Scientist: The target is 8-oxo-dGTP diphosphatase from Paenibacillus cremeus: MILGSDKMQLVVGAVIYNSDTDRFLCGKRYKYNKWEFIGGKVEEDETPEEALRREVIEEIGCEVKVGDMVKDVQHDNIRLLTYMCDIELGKPVLYEHEALAWIKRDELWMYDFLEADIPTVRELMEWV

The starting binder is this nanobody: EVQLVESGGGLVQAGGSLRLSCVASGIDLGDGWLAWYRQPPGNERDWVATIKGGRAAYADSVKGRFTVSRDNAKNTLYLQMNSLEPEDTATYYCWDAEEEIWGQGTLVTVSS

Predicted starting complex, target first:
Amino acid sequence: MILGSDKMQLVVGAVIYNSDTDRFLCGKRYKYNKWEFIGGKVEEDETPEEALRREVIEEIGCEVKVGDMVKDVQHDNIRLLTYMCDIELGKPVLYEHEALAWIKRDELWMYDFLEADIPTVRELMEWV
Amino acid sequence: EVQLVESGGGLVQAGGSLRLSCVASGIDLGDGWLAWYRQPPGNERDWVATIKGGRAAYADSVKGRFTVSRDNAKNTLYLQMNSLEPEDTATYYCWDAEEEIWGQGTLVTVSS
Repeated sequence: MILGSDKMQLVVGAVIYNSDTDRFLCGKRYKYNKWEFIGGKVEEDETPEEALRREVIEEIGCEVKVGDMVKDVQHDNIRLLTYMCDIELGKPVLYEHEALAWIKRDELWMYDFLEADIPTVRELMEWV
Repeated sequence: EVQLVESGGGLVQAGGSLRLSCVASGIDLGDGWLAWYRQPPGNERDWVATIKGGRAAYADSVKGRFTVSRDNAKNTLYLQMNSLEPEDTATYYCWDAEEEIWGQGTLVTVSS
């Protein structure tokens, strides 16, 4: 019983990218009025990549191809791994988020992201 | 050492105005990604406004009343706050996204 989250919680985030428009798909959570990359907790019997694919299907109904890691972030008691992703199948649907948006790289700073996502946003604006 | 130091907070009556300053040392603010946040008493830190290059973005609750700006000659970020309401009472922080540093904050109290 070590046991729930009495240690660092592993979380993944999908940096879903459209290279034709240089835009990233992000979602806004109703309760906190904050933006995030689509994702969630890695479960006991999953790899980070498996968790990422599962969370994207569950939250927006899309299948993604998982690419390179963008950032490995520690924030409070979570470790957030973010990965570049491309949509292979499906169109995003609002299953859980209040809003979804394709945000231009040079406009990411205009959105109030969750604090844990900020290092990834900064990285994306600098070189990817 | 990089530091951000806020000033200009105080007690003001509803409908009044204040201008907050955030002076940077150890780094040039330049055209960087800078923001103001506020933390109302007993609450979480809320986003207020962001500036990057010559563009700015604002939370809906302050749009039209607050203006963020910077003066690179003075290495200073400003927040002009007009038509203040009691709900604007908070400690205001400046934040530099590139250095990932916060100032110590300046308290604004708006009395009815």

Colleague: Every structure and outcome here is predicted, and none is measured.

Scientist: What do the binder substitutions R55G and A97W do together?

Colleague: Predicted affinity is far lower. R55 in CDR2 originally forms a salt bridge with target E107 and rests against target W109, while A97 in CDR3 grazes target R122. The variant has no reliable binding geometry, and this design cannot separate the two effects.

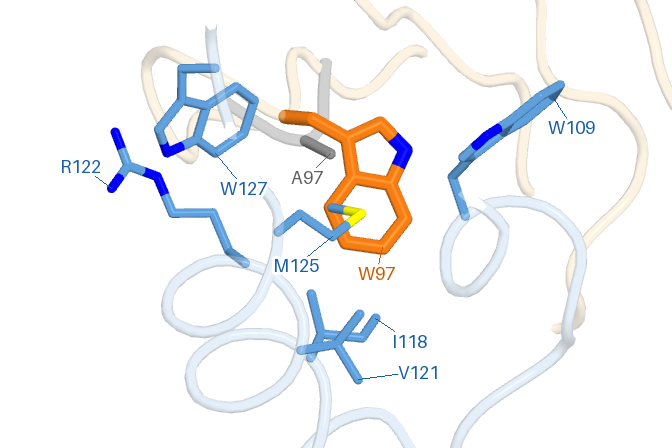
A97W is shown with target W109, I118, V121, R122 and M125, with the old side chain gray, the new one orange and target residues blue. Each close-up shows one of several predicted models, with close polar atoms joined by dashes; some don't hold up in repeat predictions, and the text doesn't count them.

Scientist: And I51L with A97E?

Colleague: That comes out far behind in the prediction. I51 in CDR2 only brushes target W109, as A97 does target R122. Glutamate might seem a natural partner for that arginine, but no dependable complex emerges, and either substitution could be responsible.

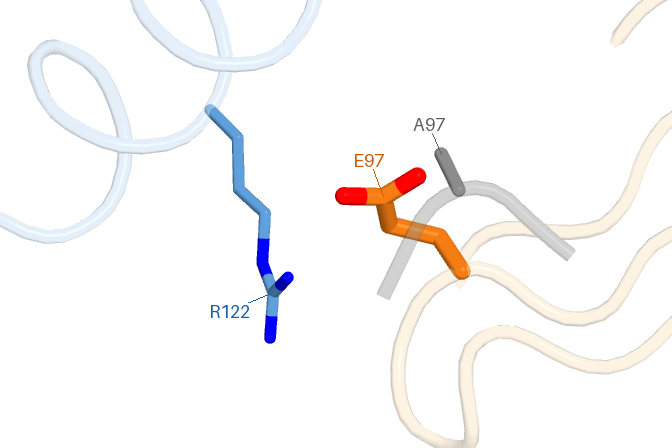
A97E is shown with target R122.

Scientist: What about A57I in CDR2?

Colleague: It is predicted to weaken binding. Alanine sits against target M110. Isoleucine also reaches target W109, but binder R55 loses its salt bridge to target E107, which may outweigh the added hydrophobic contact.

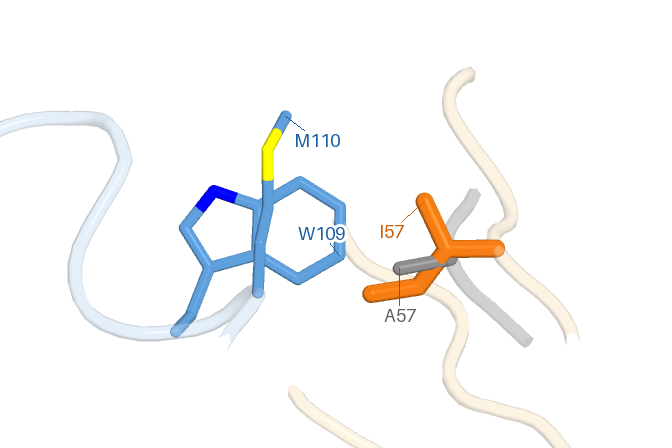
A57I appears beside target W109 and M110.

Scientist: How does A97W fare alone?

Colleague: It is expected to be a much weaker binder. Alanine's light contact with target R122 gives way to an uncertain placement of the whole nanobody, suggesting there is little room for an indole ring.

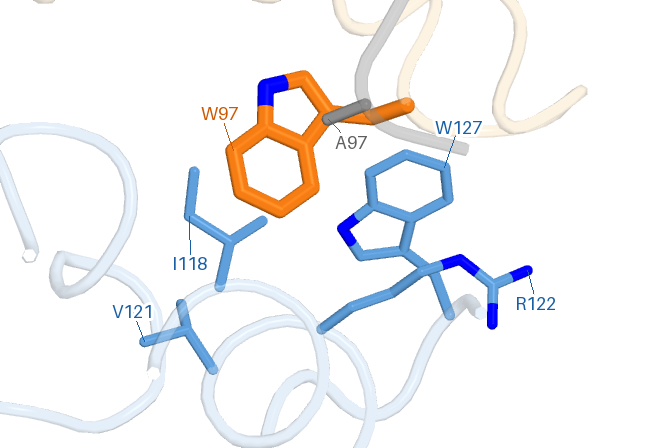
A97W is drawn with target I118, V121, R122 and W127.

Scientist: What happens with A56F in CDR2?

Colleague: Predicted affinity is lower. Alanine skims target W109, and phenylalanine only skims target W109 and M110. The ring finds little to lie against, though these contacts don't explain the loss.

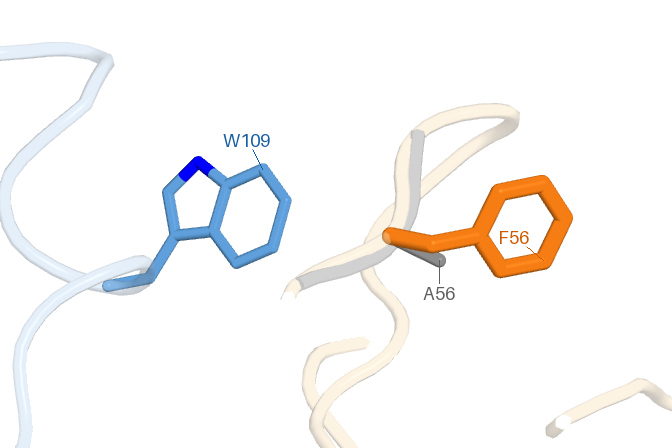
A56F is shown near target W109.

Scientist: And E98Q in CDR3?

Colleague: Predicted affinity is about the same, so the starting design remains the baseline. Glutamate grazes target R122, and glutamine grazes target R122 and E126. The negative charge seems to contribute little here.

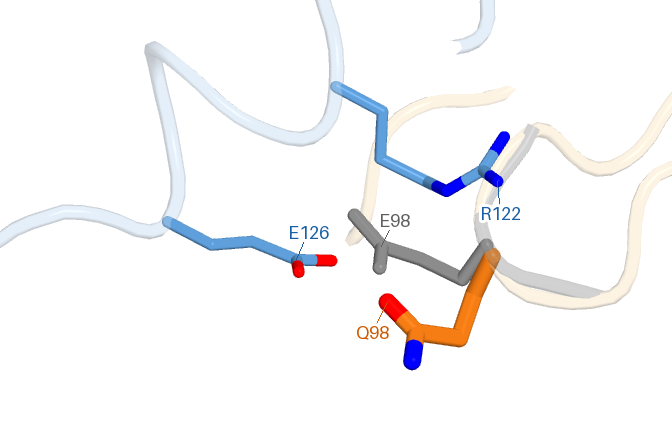
E98Q appears with target R122 and E126.

Scientist: Suppose A57Q is combined with W95I.

Colleague: The pair is expected to reduce affinity sharply, leaving no trustworthy pose. In the baseline, A57 meets target M110, and W95 in CDR3 covers target I118. Adding a polar amide or removing the broad ring could each disturb hydrophobic packing.

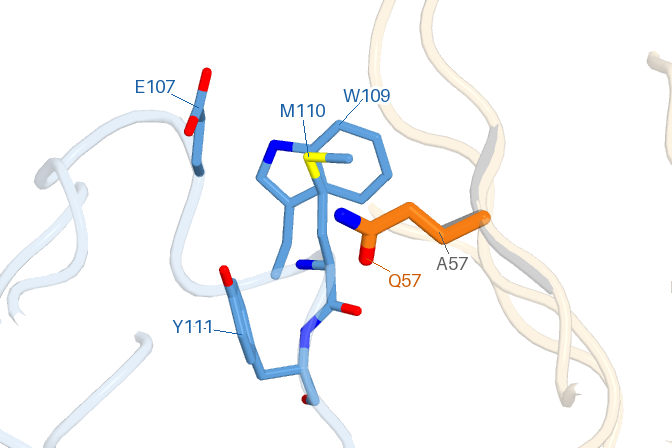
A57Q is laid onto the earlier design's pose, with target E107, W109, M110 and Y111.

Scientist: What about R55H with E98Q?

Colleague: This is expected to be a far weaker binder, and it cannot be placed reliably. Histidine is shorter than arginine and mostly neutral, so it probably cannot keep the salt bridge to target E107. Since E98Q alone changes little, suspicion falls on R55H, although the combination may matter.

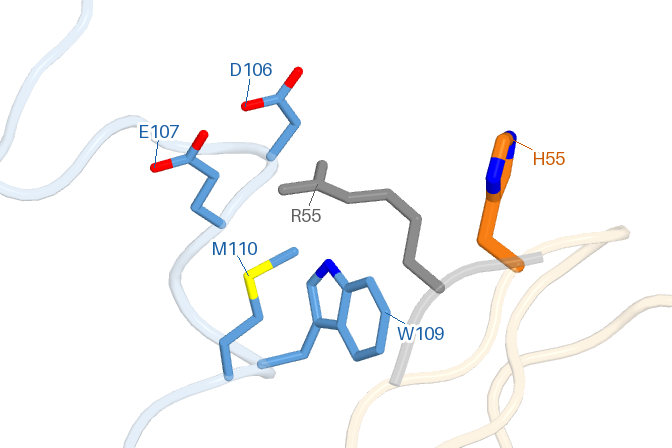
R55H is drawn with target D106, E107, W109 and M110.

Scientist: How does A57R compare?

Colleague: It comes out behind in the prediction. Arginine keeps alanine's contact with target M110, and binder R55 now meets that methionine too. The contacts give no clear cause, though a long, charged side chain may suit this hydrophobic patch poorly.

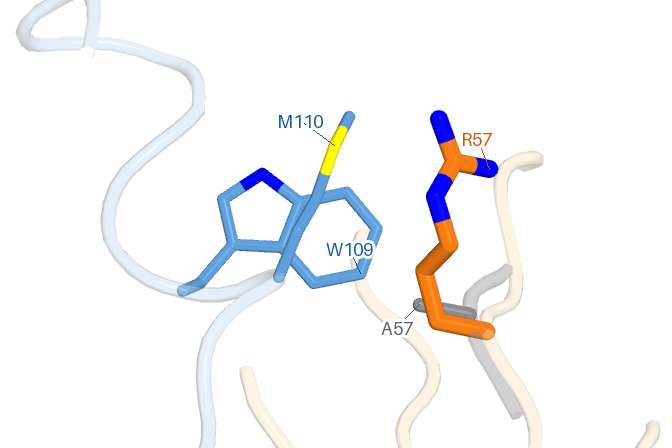
A57R appears beside target W109 and M110.

Scientist: What does E98W do?

Colleague: Predicted binding is essentially unchanged, and the substitution is not kept. Where glutamate hardly reaches target R122, tryptophan lies against target R122, M125 and E126. More contact does not automatically improve a design.

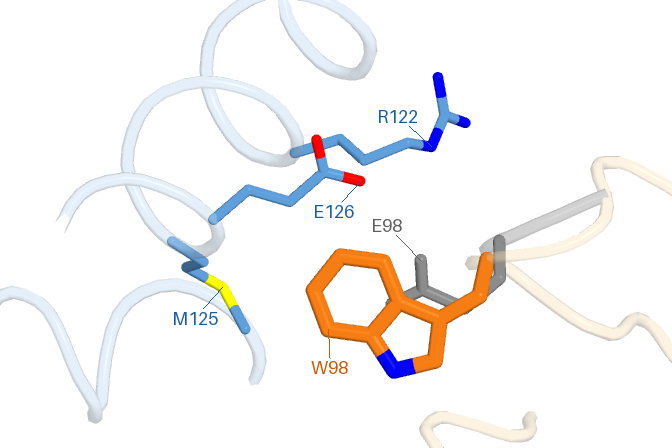
E98W is shown with target R122, M125 and E126.

Scientist: And K52Y in CDR2?

Colleague: It is expected to reduce affinity. Tyrosine keeps lysine's contact with target W109 and adds target M125, while binder A57 also reaches that tryptophan. However, W33 in CDR1 loses target I118, so the gains may come at the expense of central packing.

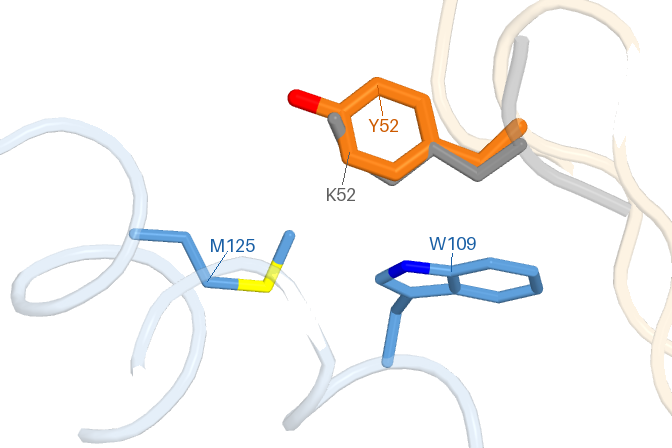
K52Y is drawn with target W109 and M125.

Scientist: What happens with A56V?

Colleague: Predicted affinity is higher, and this design becomes the baseline. Valine, like alanine, only brushes target W109, so the contacts don't explain the gain. Its compact, branched shape might steady the local backbone in a way phenylalanine does not.

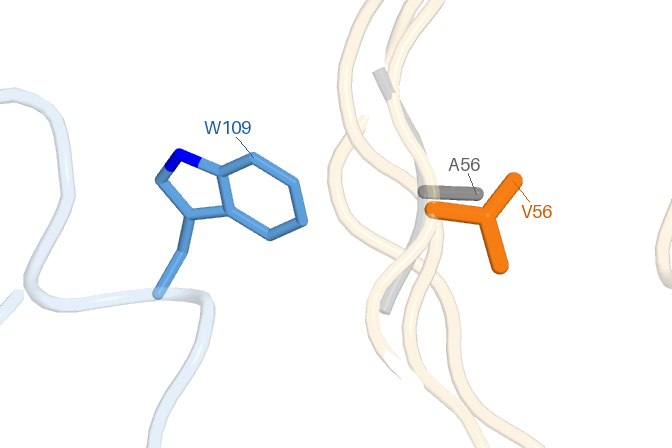
A56V is shown near target W109.

Scientist: How does A97W fare on that baseline?

Colleague: It is predicted to weaken binding greatly. Here the backbone of A97 makes a hydrogen bond to target R122, whereas tryptophan again leaves no credible pose. Its bulk may prevent that close approach.

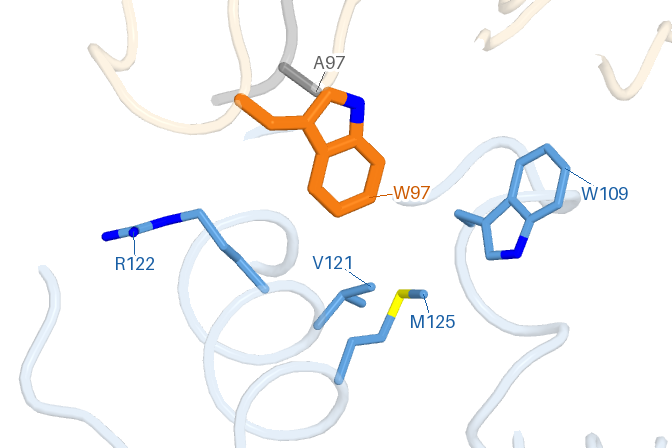
A97W appears with target W109, V121, R122 and M125.

Scientist: What about E100L in CDR3?

Colleague: It is expected to enhance affinity, and it joins A56V in the baseline. Glutamate lies against target R122 and forms a salt bridge with it. Leucine instead meets target I118, and binder K52 gains contact with target M125. Hydrophobic packing appears to be worth more here than the charge pair, perhaps because water competes for surface charges.

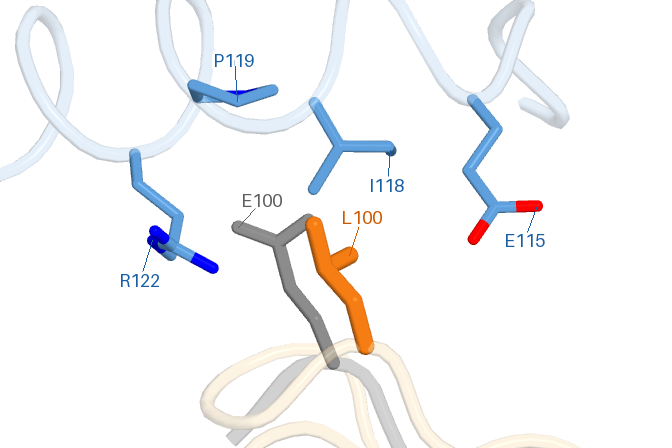
E100L is drawn with target E115, I118, P119 and R122.

Scientist: And T50V in CDR2?

Colleague: That design falls far behind in the prediction. Threonine sits against target W109, while the valine variant has no well-defined placement. The two are similar in size and shape, so the hydroxyl probably matters, though the contacts reveal no partner for it.

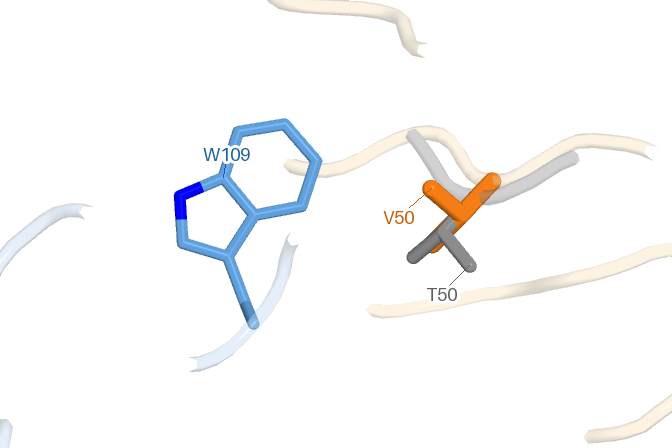
T50V appears beside target W109.

Scientist: What do R55G and A57V do together?

Colleague: They are predicted to strengthen binding, and both are carried forward. Glycine gives up the salt bridge to target E107 and only grazes target W109. Valine keeps alanine's contact with target M110 and adds target W109, while binder L100 gains target P119. A compact hydrophobic group may fit well once the nearby arginine is gone, but neither substitution can be credited alone.

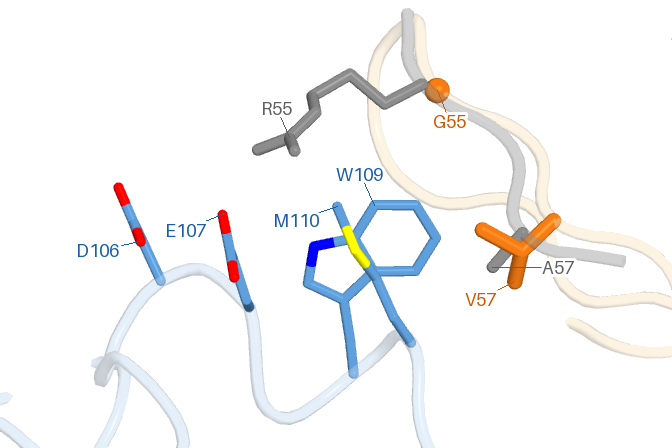
R55G and A57V are shown with target D106, E107, W109 and M110.

Scientist: Which design is best overall?

Colleague: The one carrying R55G, A56V, A57V and E100L, which comes out far ahead of the start in the prediction and has a confidently modelled interface. Its sequence is: EVQLVESGGGLVQAGGSLRLSCVASGIDLGDGWLAWYRQPPGNERDWVATIKGGGVVYADSVKGRFTVSRDNAKNTLYLQMNSLEPEDTATYYCWDAEELIWGQGTLVTVSS

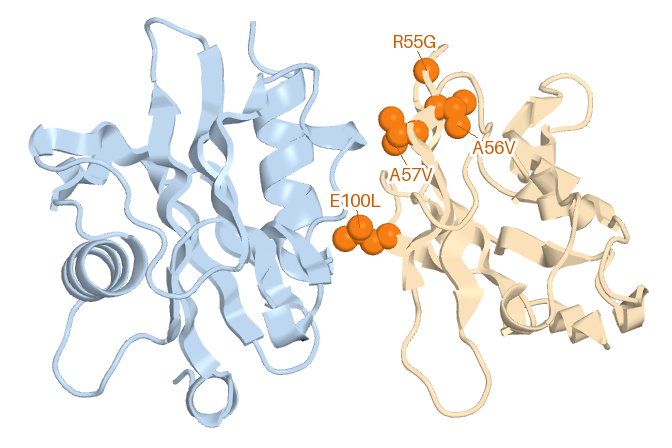
The whole final complex shows the target in pale blue and the binder in pale orange, with side chains that differ from the start as orange spheres.

Scientist: So what does this target want from a binder?

Colleague: The predictions favor close, mostly hydrophobic packing on its helical surface. Binder W33 is central, meeting target W109, I118, V121, R122 and M125. In CDR2, T50, K52 and V57 surround target W109, with K52 also reaching target M125 and V57 target M110. In CDR3, W95 and L100 cover target I118, and the leucine extends to target P119. Framework residues Y37 and W47 lie against D112 in a target loop, with Y37 supplying a hydrogen bond.

On the binder, the predictions favor keeping those aromatic residues, with threonine at 50, lysine over tyrosine at 52, valine at 56, alanine at 97 and leucine over glutamate at 100. Valine at 57 is favored together with glycine at 55, position 98 is tolerant, and neither starting salt bridge is indispensable. They disfavor tryptophan at 97, valine at 50, phenylalanine at 56 and, at least alongside R55, larger side chains at 57.